Client: A leucine sits on a helix among glutamates in my target, a type II toxin-antitoxin system HicB family antitoxin. The binder is an antibody Fv.

Target: MPKHYQLTAIIEREGDAYVALCPELDVASQGDTIEQARENLKEALQLFLEEASSVEIQERLHDEVLITRLDIAV

Starting design: VH: QVQLVESGPEMRKPGESLKISCKTSGYTSTYYIFAWVRQLPGKGLQWMGIIESWSGRTRYHPSVQGHVTMSTDSSLTTAYLQWSSLKASDTGIYYCARADLTGGSPGTLDSWGQGTLVTVSS VL: DIQLTQSPDSLAVSLGERATINCKSSQSLLFKSVGKNGLAWYQHKSGQPPKLLFFWASTRASGVSDRFSGSGSGTDFTLTIDNLQAEDVALYYCQHSGFFSANFGQGTKLEIK

Predicted starting complex, target first:
């Protein structure tokens, strides 16, 4: 049966392109648009997970991940 | 166009240290993979390993693990390959290469430096 | 660890003819999740850095002549050069392309007969 993972994508603009990062696995990708960067990251994650050992994957995954934005005044 | 320019030729004796460099220019994000590929005398291309710019994560071919160190500068535009103690068998040409993070298969090297000749002789 | 073996080690082909270079891997290079093979081809001409020809086994890199084609799957791959030209004299390498290693074949020397 296929394994399913819930993983984070952080996408930001860098110059003329968008970069996408999966912080759990330190896998990154880029594209000319947000959607391209996201789809390229998804593909890269599929390839990484197919090649990676189960130990490599388990050492990086966390039980709980919370993502939020903070408003900081300076 | 991404361009990779490697440092000039080096001559050393066994036991000496060496650090060679690969500087990038052109349109690039700071997210890429630097690879080092060498060609020893009479041999073909040998993948030595990679460093990921965003994480600093390295992966070395077993034949060079523990013998070389790969690193980048703080601006992430220059990659380094270094030896703490050279051997005569390190004589060869050292290419740097980059994979961008679009569309290609993992480990595919679409931009290459001109190569650095390293000569180690007693 | 994935090993690549090219055949032949060298070949000489007349101008205008077809050159065929084979690459065999010790393990399947298929990424089942995407249905594509992690195999690249490079040309290495004397005095120049290597040049990417194909990735995903059969996808042509930018600026590569349509006289070149890449094919194969699993463990067996082929680079074909039709209508051979003098500028095609080079060493040719296949490469397993992966996240954890990216070994090259031993290379194939192509000469004009």

Consultant: That is Leu47. Numbering is sequential along each chain, and I mark antibody residues heavy or light, leaving target residues unmarked. All structures and outcomes here are computed predictions, with no binding measured. Each round builds on the best design so far, the reference.

Client: What does heavy p.Arg59Thr + light p.Phe31Leu + light p.Phe100Tyr + light p.Ser101Gly do?

Consultant: It is predicted to weaken binding, so the start remains the reference. Heavy Thr59 in CDR-H2 loses arginine's salt bridge to Glu56. Light Leu31 in CDR-L1 keeps Leu47 but loses Glu50 and Glu51. In CDR-L3, light Tyr100 gains hydrogen bonds to Glu51 and Glu56 but leaves Phe48. Any of these could contribute.

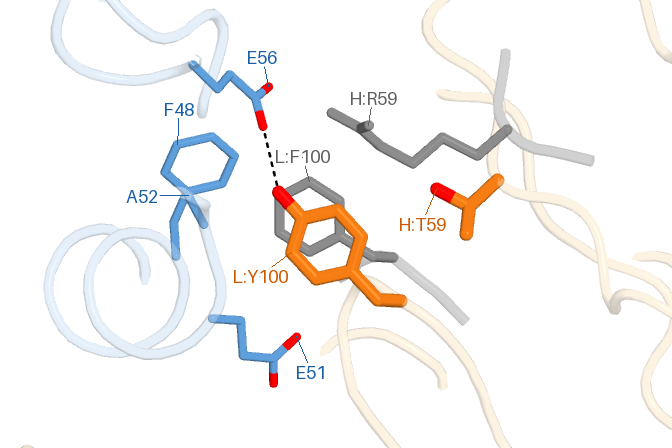
Light p.Phe100Tyr + heavy p.Arg59Thr with Phe48, Glu51 and Glu56, old side chains in gray, new in orange and target residues in blue. Throughout, dashed lines are the polar contacts of just the one model drawn; the text goes by what most predictions agree on, which may be fewer bonds.

Client: And heavy p.Tyr31Arg + heavy p.Pro106Gly?

Consultant: A predicted loss. Heavy Arg31 in CDR-H1 pairs with Glu12 and keeps Val19, but gives up tyrosine's contact with Ala28. Heavy Gly106 in CDR-H3 has no side chain to replace proline against Leu47. The salt bridge apparently cannot repay the lost packing.

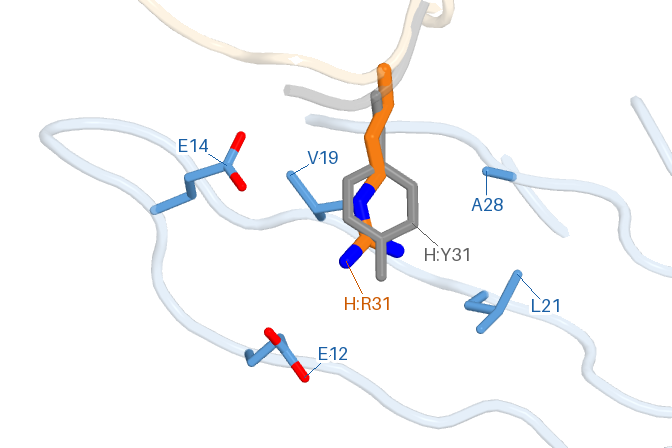
Heavy p.Tyr31Arg with Glu12, Val19 and Ala28.

Client: What about heavy p.Arg57His + light p.Lys32Glu + light p.Phe99Tyr + light p.Ser101Thr?

Consultant: This is predicted to strengthen binding and becomes the reference. Heavy His57 in CDR-H2 still hydrogen-bonds to Asp26 and lies against Arg60, where arginine puts two positive charges together. Heavy Glu52 now pairs with Arg60, and light Tyr99 in CDR-L3 extends its packing to Val27. Relieved repulsion and broader packing are plausible causes, though neither is isolated.

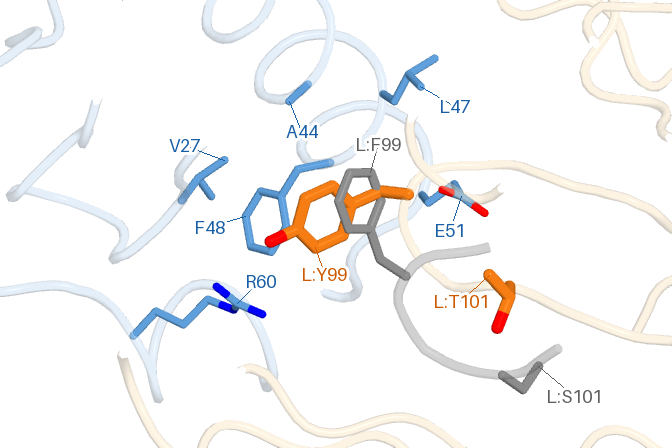
Light p.Phe99Tyr + light p.Ser101Thr with Val27, Ala44, Leu47 and Phe48.

Client: How does heavy p.Ser105Asn + light p.Lys36Ser fare?

Consultant: It is predicted to destabilize the complex. Light Ser36 in CDR-L1 loses lysine's salt bridge to Glu43, probably a cost beside this acidic helix. Heavy Asn105 reaches Leu47, but heavy Pro106 loses that same contact.

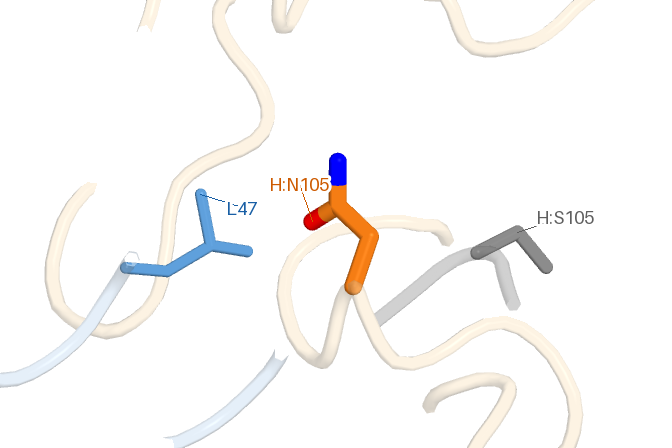
Heavy p.Ser105Asn with Leu47.

Client: And heavy p.Asp100Asn + heavy p.Pro106Ile?

Consultant: A predicted gain, and both CDR-H3 edits carry forward. Where proline meets only Leu47, the larger, branched heavy Ile106 covers Glu43, Ala44 and Leu47, and the backbone of heavy Gly103 gains a hydrogen bond to Asn40. Heavy position 100 has no lasting contact either way, though shedding negative charge may suit this acidic target.

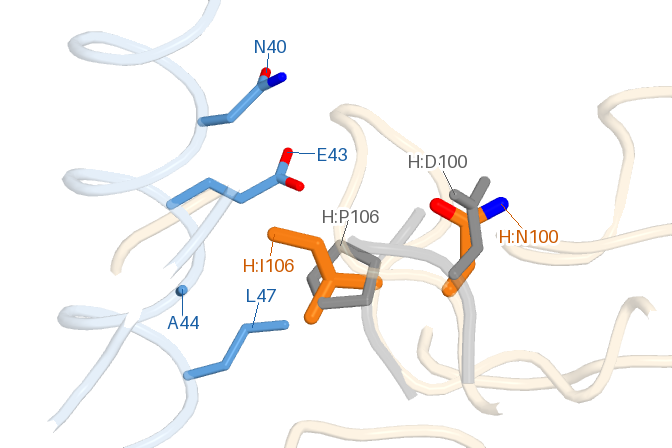
Heavy p.Pro106Ile + heavy p.Asp100Asn with Asn40, Glu43, Ala44 and Leu47.

Client: What comes of heavy p.Ile106Val + light p.Phe100Arg?

Consultant: A large predicted loss. The shorter heavy Val106 retains only Leu47. Light Arg100 merely grazes Glu51, whereas phenylalanine lies against Phe48, Glu51, Ala52 and Glu56. Hydrogen bonds to Asn40 and Gln46 also go. Despite the nearby glutamates, the arginine finds no salt bridge.

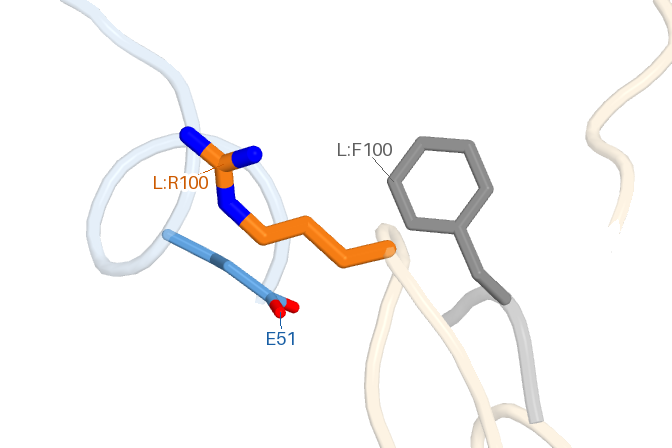
Light p.Phe100Arg with Glu51, the old binder laid onto the new pose.

Client: And heavy p.Arg59Lys + light p.Phe100Met?

Consultant: Predicted binding is essentially unchanged, so the reference stays. Heavy Lys59 preserves the Glu56 salt bridge. Light Met100 loses the ring's packing, while light His96 gains a hydrogen bond to Glu51 and heavy Leu101 meets Ser29, which may compensate.

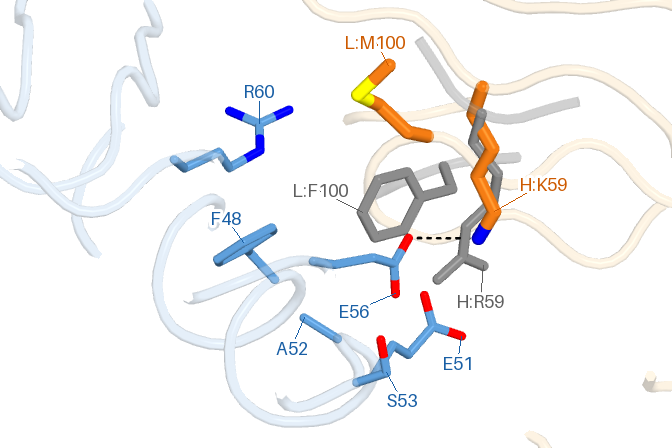
Light p.Phe100Met + heavy p.Arg59Lys with Phe48, Glu51, Glu56 and Arg60.

Client: What does heavy p.Tyr27Phe + heavy p.Glu52Pro do?

Consultant: The pair is predicted to weaken binding. Heavy Phe27 in CDR-H1 loses only a glancing contact with Gln30. The likelier cost is in CDR-H2, where heavy Pro52 cannot keep the salt bridge to Arg60, and heavy Trp54 and heavy Ser55 rearrange their contacts with Asp26.

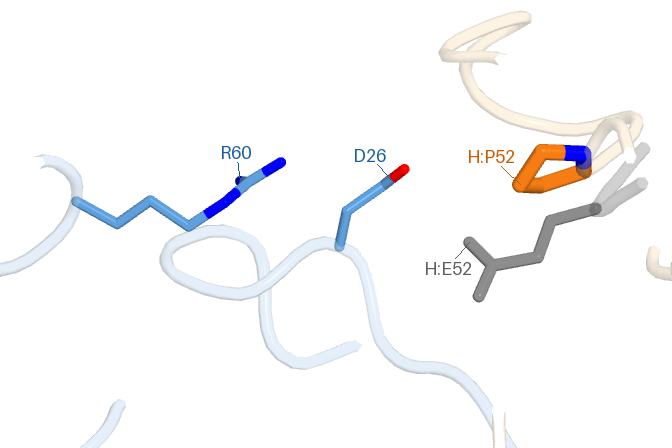
Heavy p.Glu52Pro with Asp26 and Arg60.

Client: How about heavy p.Leu101Met + heavy p.Ile106Leu + light p.Val34Ser + light p.Phe100Asp?

Consultant: These are predicted to destabilize the complex severely. Light Asp100 replaces a hydrophobic ring with a negative charge near Glu51 and Glu56, which probably repel it. Heavy Leu106 keeps only Ala44, and light Ser34 in CDR-L1 loses valine's hold on Gln46 and Leu47. Heavy Met101 adds contacts with Ala28 and Ser29, apparently too little to compensate.

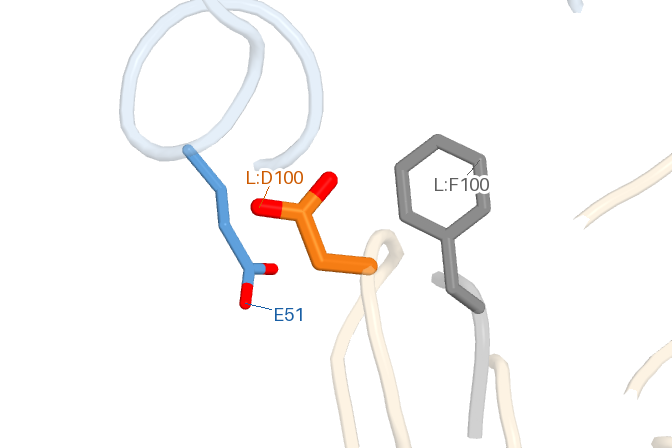
Light p.Phe100Asp with Glu51, the old binder superimposed on the new pose.

Client: And light p.Phe31Leu + light p.Phe100Ile?

Consultant: The predicted loss is large. Light Leu31 lacks the ring's reach to Glu50 and Glu51, and neighbouring light Glu32 and light Ser33 lose contacts with Glu50. Light Ile100 leaves Glu56 but keeps Phe48, Glu51 and Ala52, so the damage may lie mainly in CDR-L1.

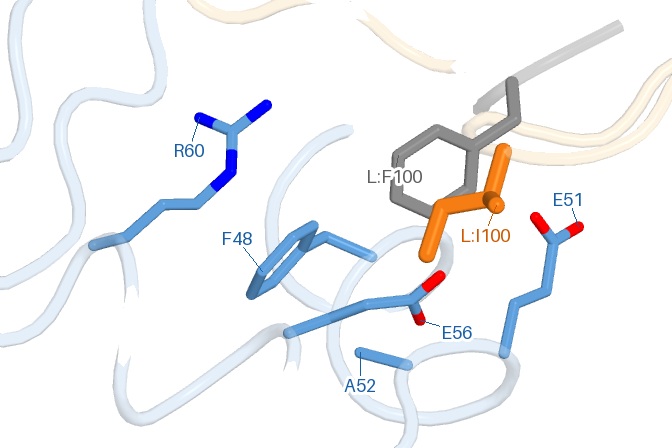
Light p.Phe100Ile with Phe48, Glu51, Ala52 and Glu56.

Client: What about heavy p.Tyr27Thr + heavy p.Leu101Tyr + light p.Val34His + light p.Tyr99Leu?

Consultant: Together they are predicted to weaken binding. The smaller light Leu99 keeps Leu47 and Phe48 but loses Val27 and Ala44. Heavy Tyr101 covers more of the target's strand, yet loses the backbone pairing with Gln30. Light His34 gains a hydrogen bond to Glu43, while those to Asn40 and Gln46 disappear elsewhere.

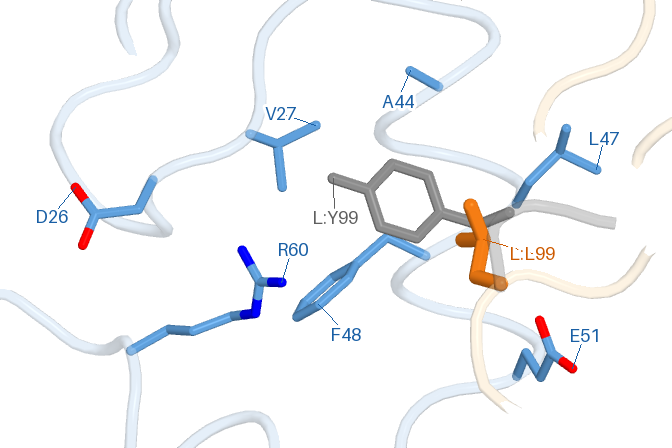
Light p.Tyr99Leu with Val27, Ala44, Leu47 and Phe48.

Client: And heavy p.Tyr32Asn + heavy p.Ile33Thr?

Consultant: This pair is predicted to stabilize the complex and joins the reference. Neither CDR-H1 position holds the target, before or after. Heavy Arg98 in CDR-H3 gains a hydrogen bond to Gln30, so the smaller, polar residues may let the loops settle differently, but direct contacts do not explain the gain.

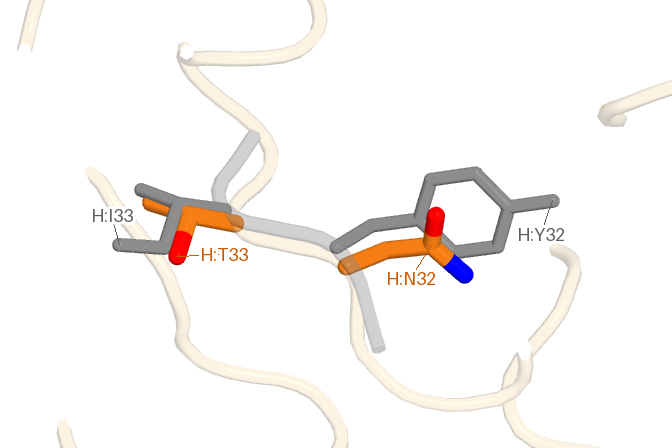
Heavy p.Tyr32Asn + heavy p.Ile33Thr, with no target residue near enough to draw.

Client: How does heavy p.Leu101His + light p.Phe100Ile compare?

Consultant: It gives a predicted loss. Heavy His101 trades leucine's packing on Ser29 and Gln30, and its backbone pairing with Gln30, for a backbone hydrogen bond to Ser29. Heavy Ile106 also leaves Leu47. Light Ile100 keeps the ring's partners and adds Glu56, making CDR-H3 the likelier source.

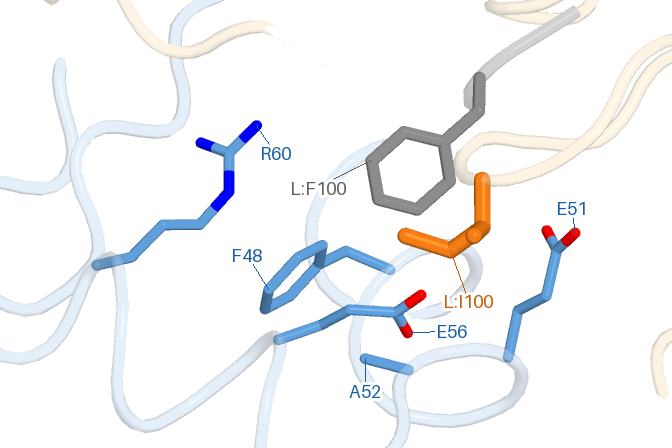
Light p.Phe100Ile with Phe48, Glu51, Ala52 and Glu56.

Client: And heavy p.Glu52Asp + heavy p.His57Glu + heavy p.Arg98Asn + heavy p.Leu101His?

Consultant: That set is predicted to weaken binding greatly. The shorter heavy Asp52 loses Arg60, and heavy Glu57 takes over that salt bridge but abandons Asp26. Heavy Asn98 and heavy His101 both release Gln30, the histidine now meeting Asn40 and Glu43. Heavy Arg59 also loses Glu56, so the cost is probably shared.

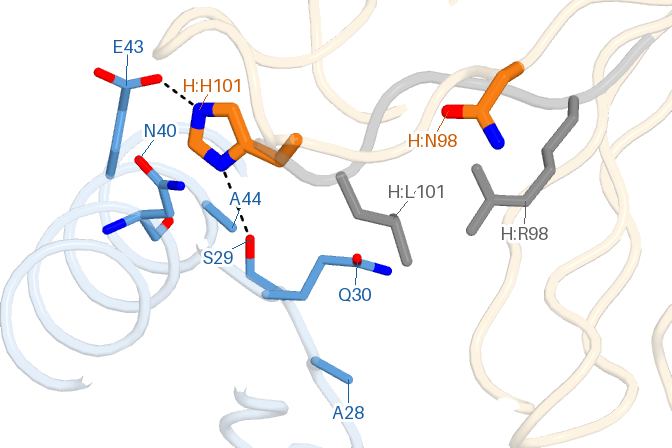
Heavy p.Leu101His + heavy p.Arg98Asn with Ser29, Gln30, Asn40 and Glu43.

Client: What does heavy p.Gly104Glu + light p.Thr59Ile do?

Consultant: The prediction is about level, and neither is kept. Heavy Glu104 loses glycine's backbone hydrogen bond to Glu43 and heavy Thr102 leaves Gln30, perhaps offset by a new bond from heavy Leu101 to Ser29. Light position 59 in CDR-L2 stays out of the interface.

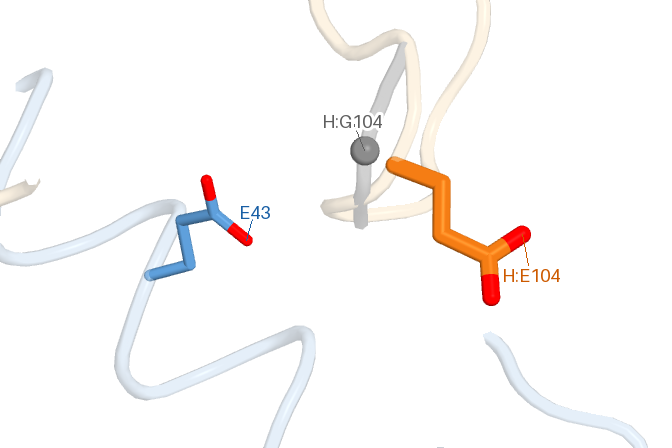
Heavy p.Gly104Glu with Glu43.

Client: How about heavy p.Arg98Lys + light p.Phe31Trp + light p.Ser33Ala + light p.Gly98Pro?

Consultant: A predicted loss. Light Trp31 keeps phenylalanine's partners and light Pro98 settles against Glu51. However, heavy Lys98 loses the hydrogen bond to Gln30, light Ala33 lacks the hydroxyl that bonds to Glu50, and heavy Ile106 leaves Leu47. Those losses seem to outweigh the added packing.

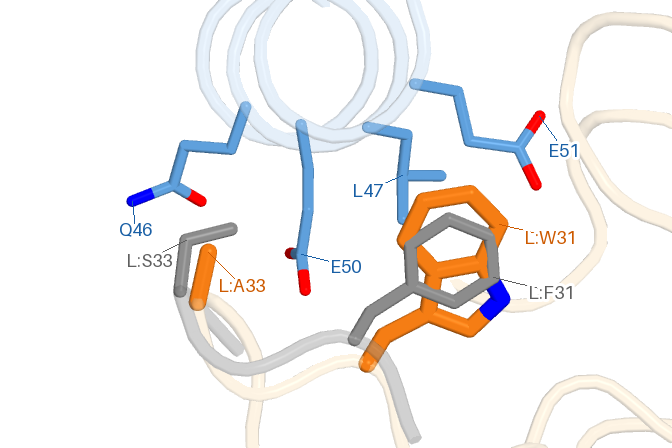
Light p.Phe31Trp + light p.Ser33Ala with Gln46, Leu47, Glu50 and Glu51.

Client: Which design is best overall?

Consultant: The current reference, a large predicted gain over the start, with a confidently modelled interface. It carries heavy p.Tyr32Asn + heavy p.Ile33Thr + heavy p.Arg57His + heavy p.Asp100Asn + heavy p.Pro106Ile + light p.Lys32Glu + light p.Phe99Tyr + light p.Ser101Thr.

Final design: VH: QVQLVESGPEMRKPGESLKISCKTSGYTSTYNTFAWVRQLPGKGLQWMGIIESWSGHTRYHPSVQGHVTMSTDSSLTTAYLQWSSLKASDTGIYYCARANLTGGSIGTLDSWGQGTLVTVSS VL: DIQLTQSPDSLAVSLGERATINCKSSQSLLFESVGKNGLAWYQHKSGQPPKLLFFWASTRASGVSDRFSGSGSGTDFTLTIDNLQAEDVALYYCQHSGYFTANFGQGTKLEIK

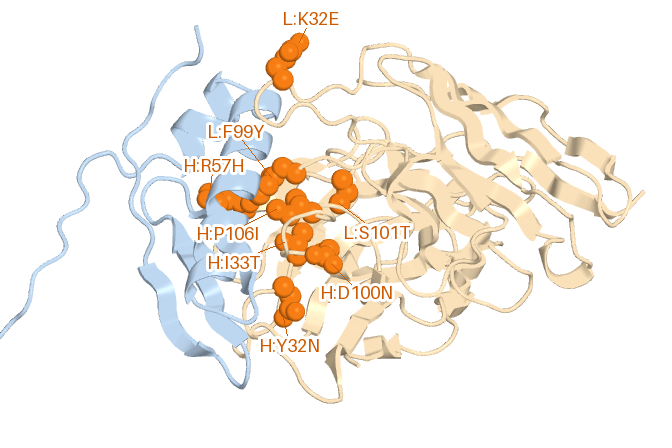
The final complex, target pale blue and binder pale orange, with side chains that differ from the start as orange spheres.

Client: So what does this target want from a binder?

Consultant: Since the edits come in groups, each preference is an inference. The predictions favor broad hydrophobic cover around Ala44, Leu47 and Phe48, from heavy Ile106, light Val34 and aromatic rings at light 31 and 99. Light 100 suits phenylalanine, though methionine is tolerated in one pairing.

Around that patch, they favor heavy Leu101 and heavy Arg98 holding Gln30, heavy His57 at Asp26, and the light Ser33 hydroxyl at Glu50. Charges do best with a definite partner: heavy Glu52 with Arg60, a positive heavy 59 with Glu56, and light Lys36 with Glu43. Smaller polar residues suit heavy 32 and 33, outside the contact surface.

They disfavor either charge at light 100, leucine replacing the rings at light 31 or 99, histidine at heavy 101, and smaller side chains at heavy 106.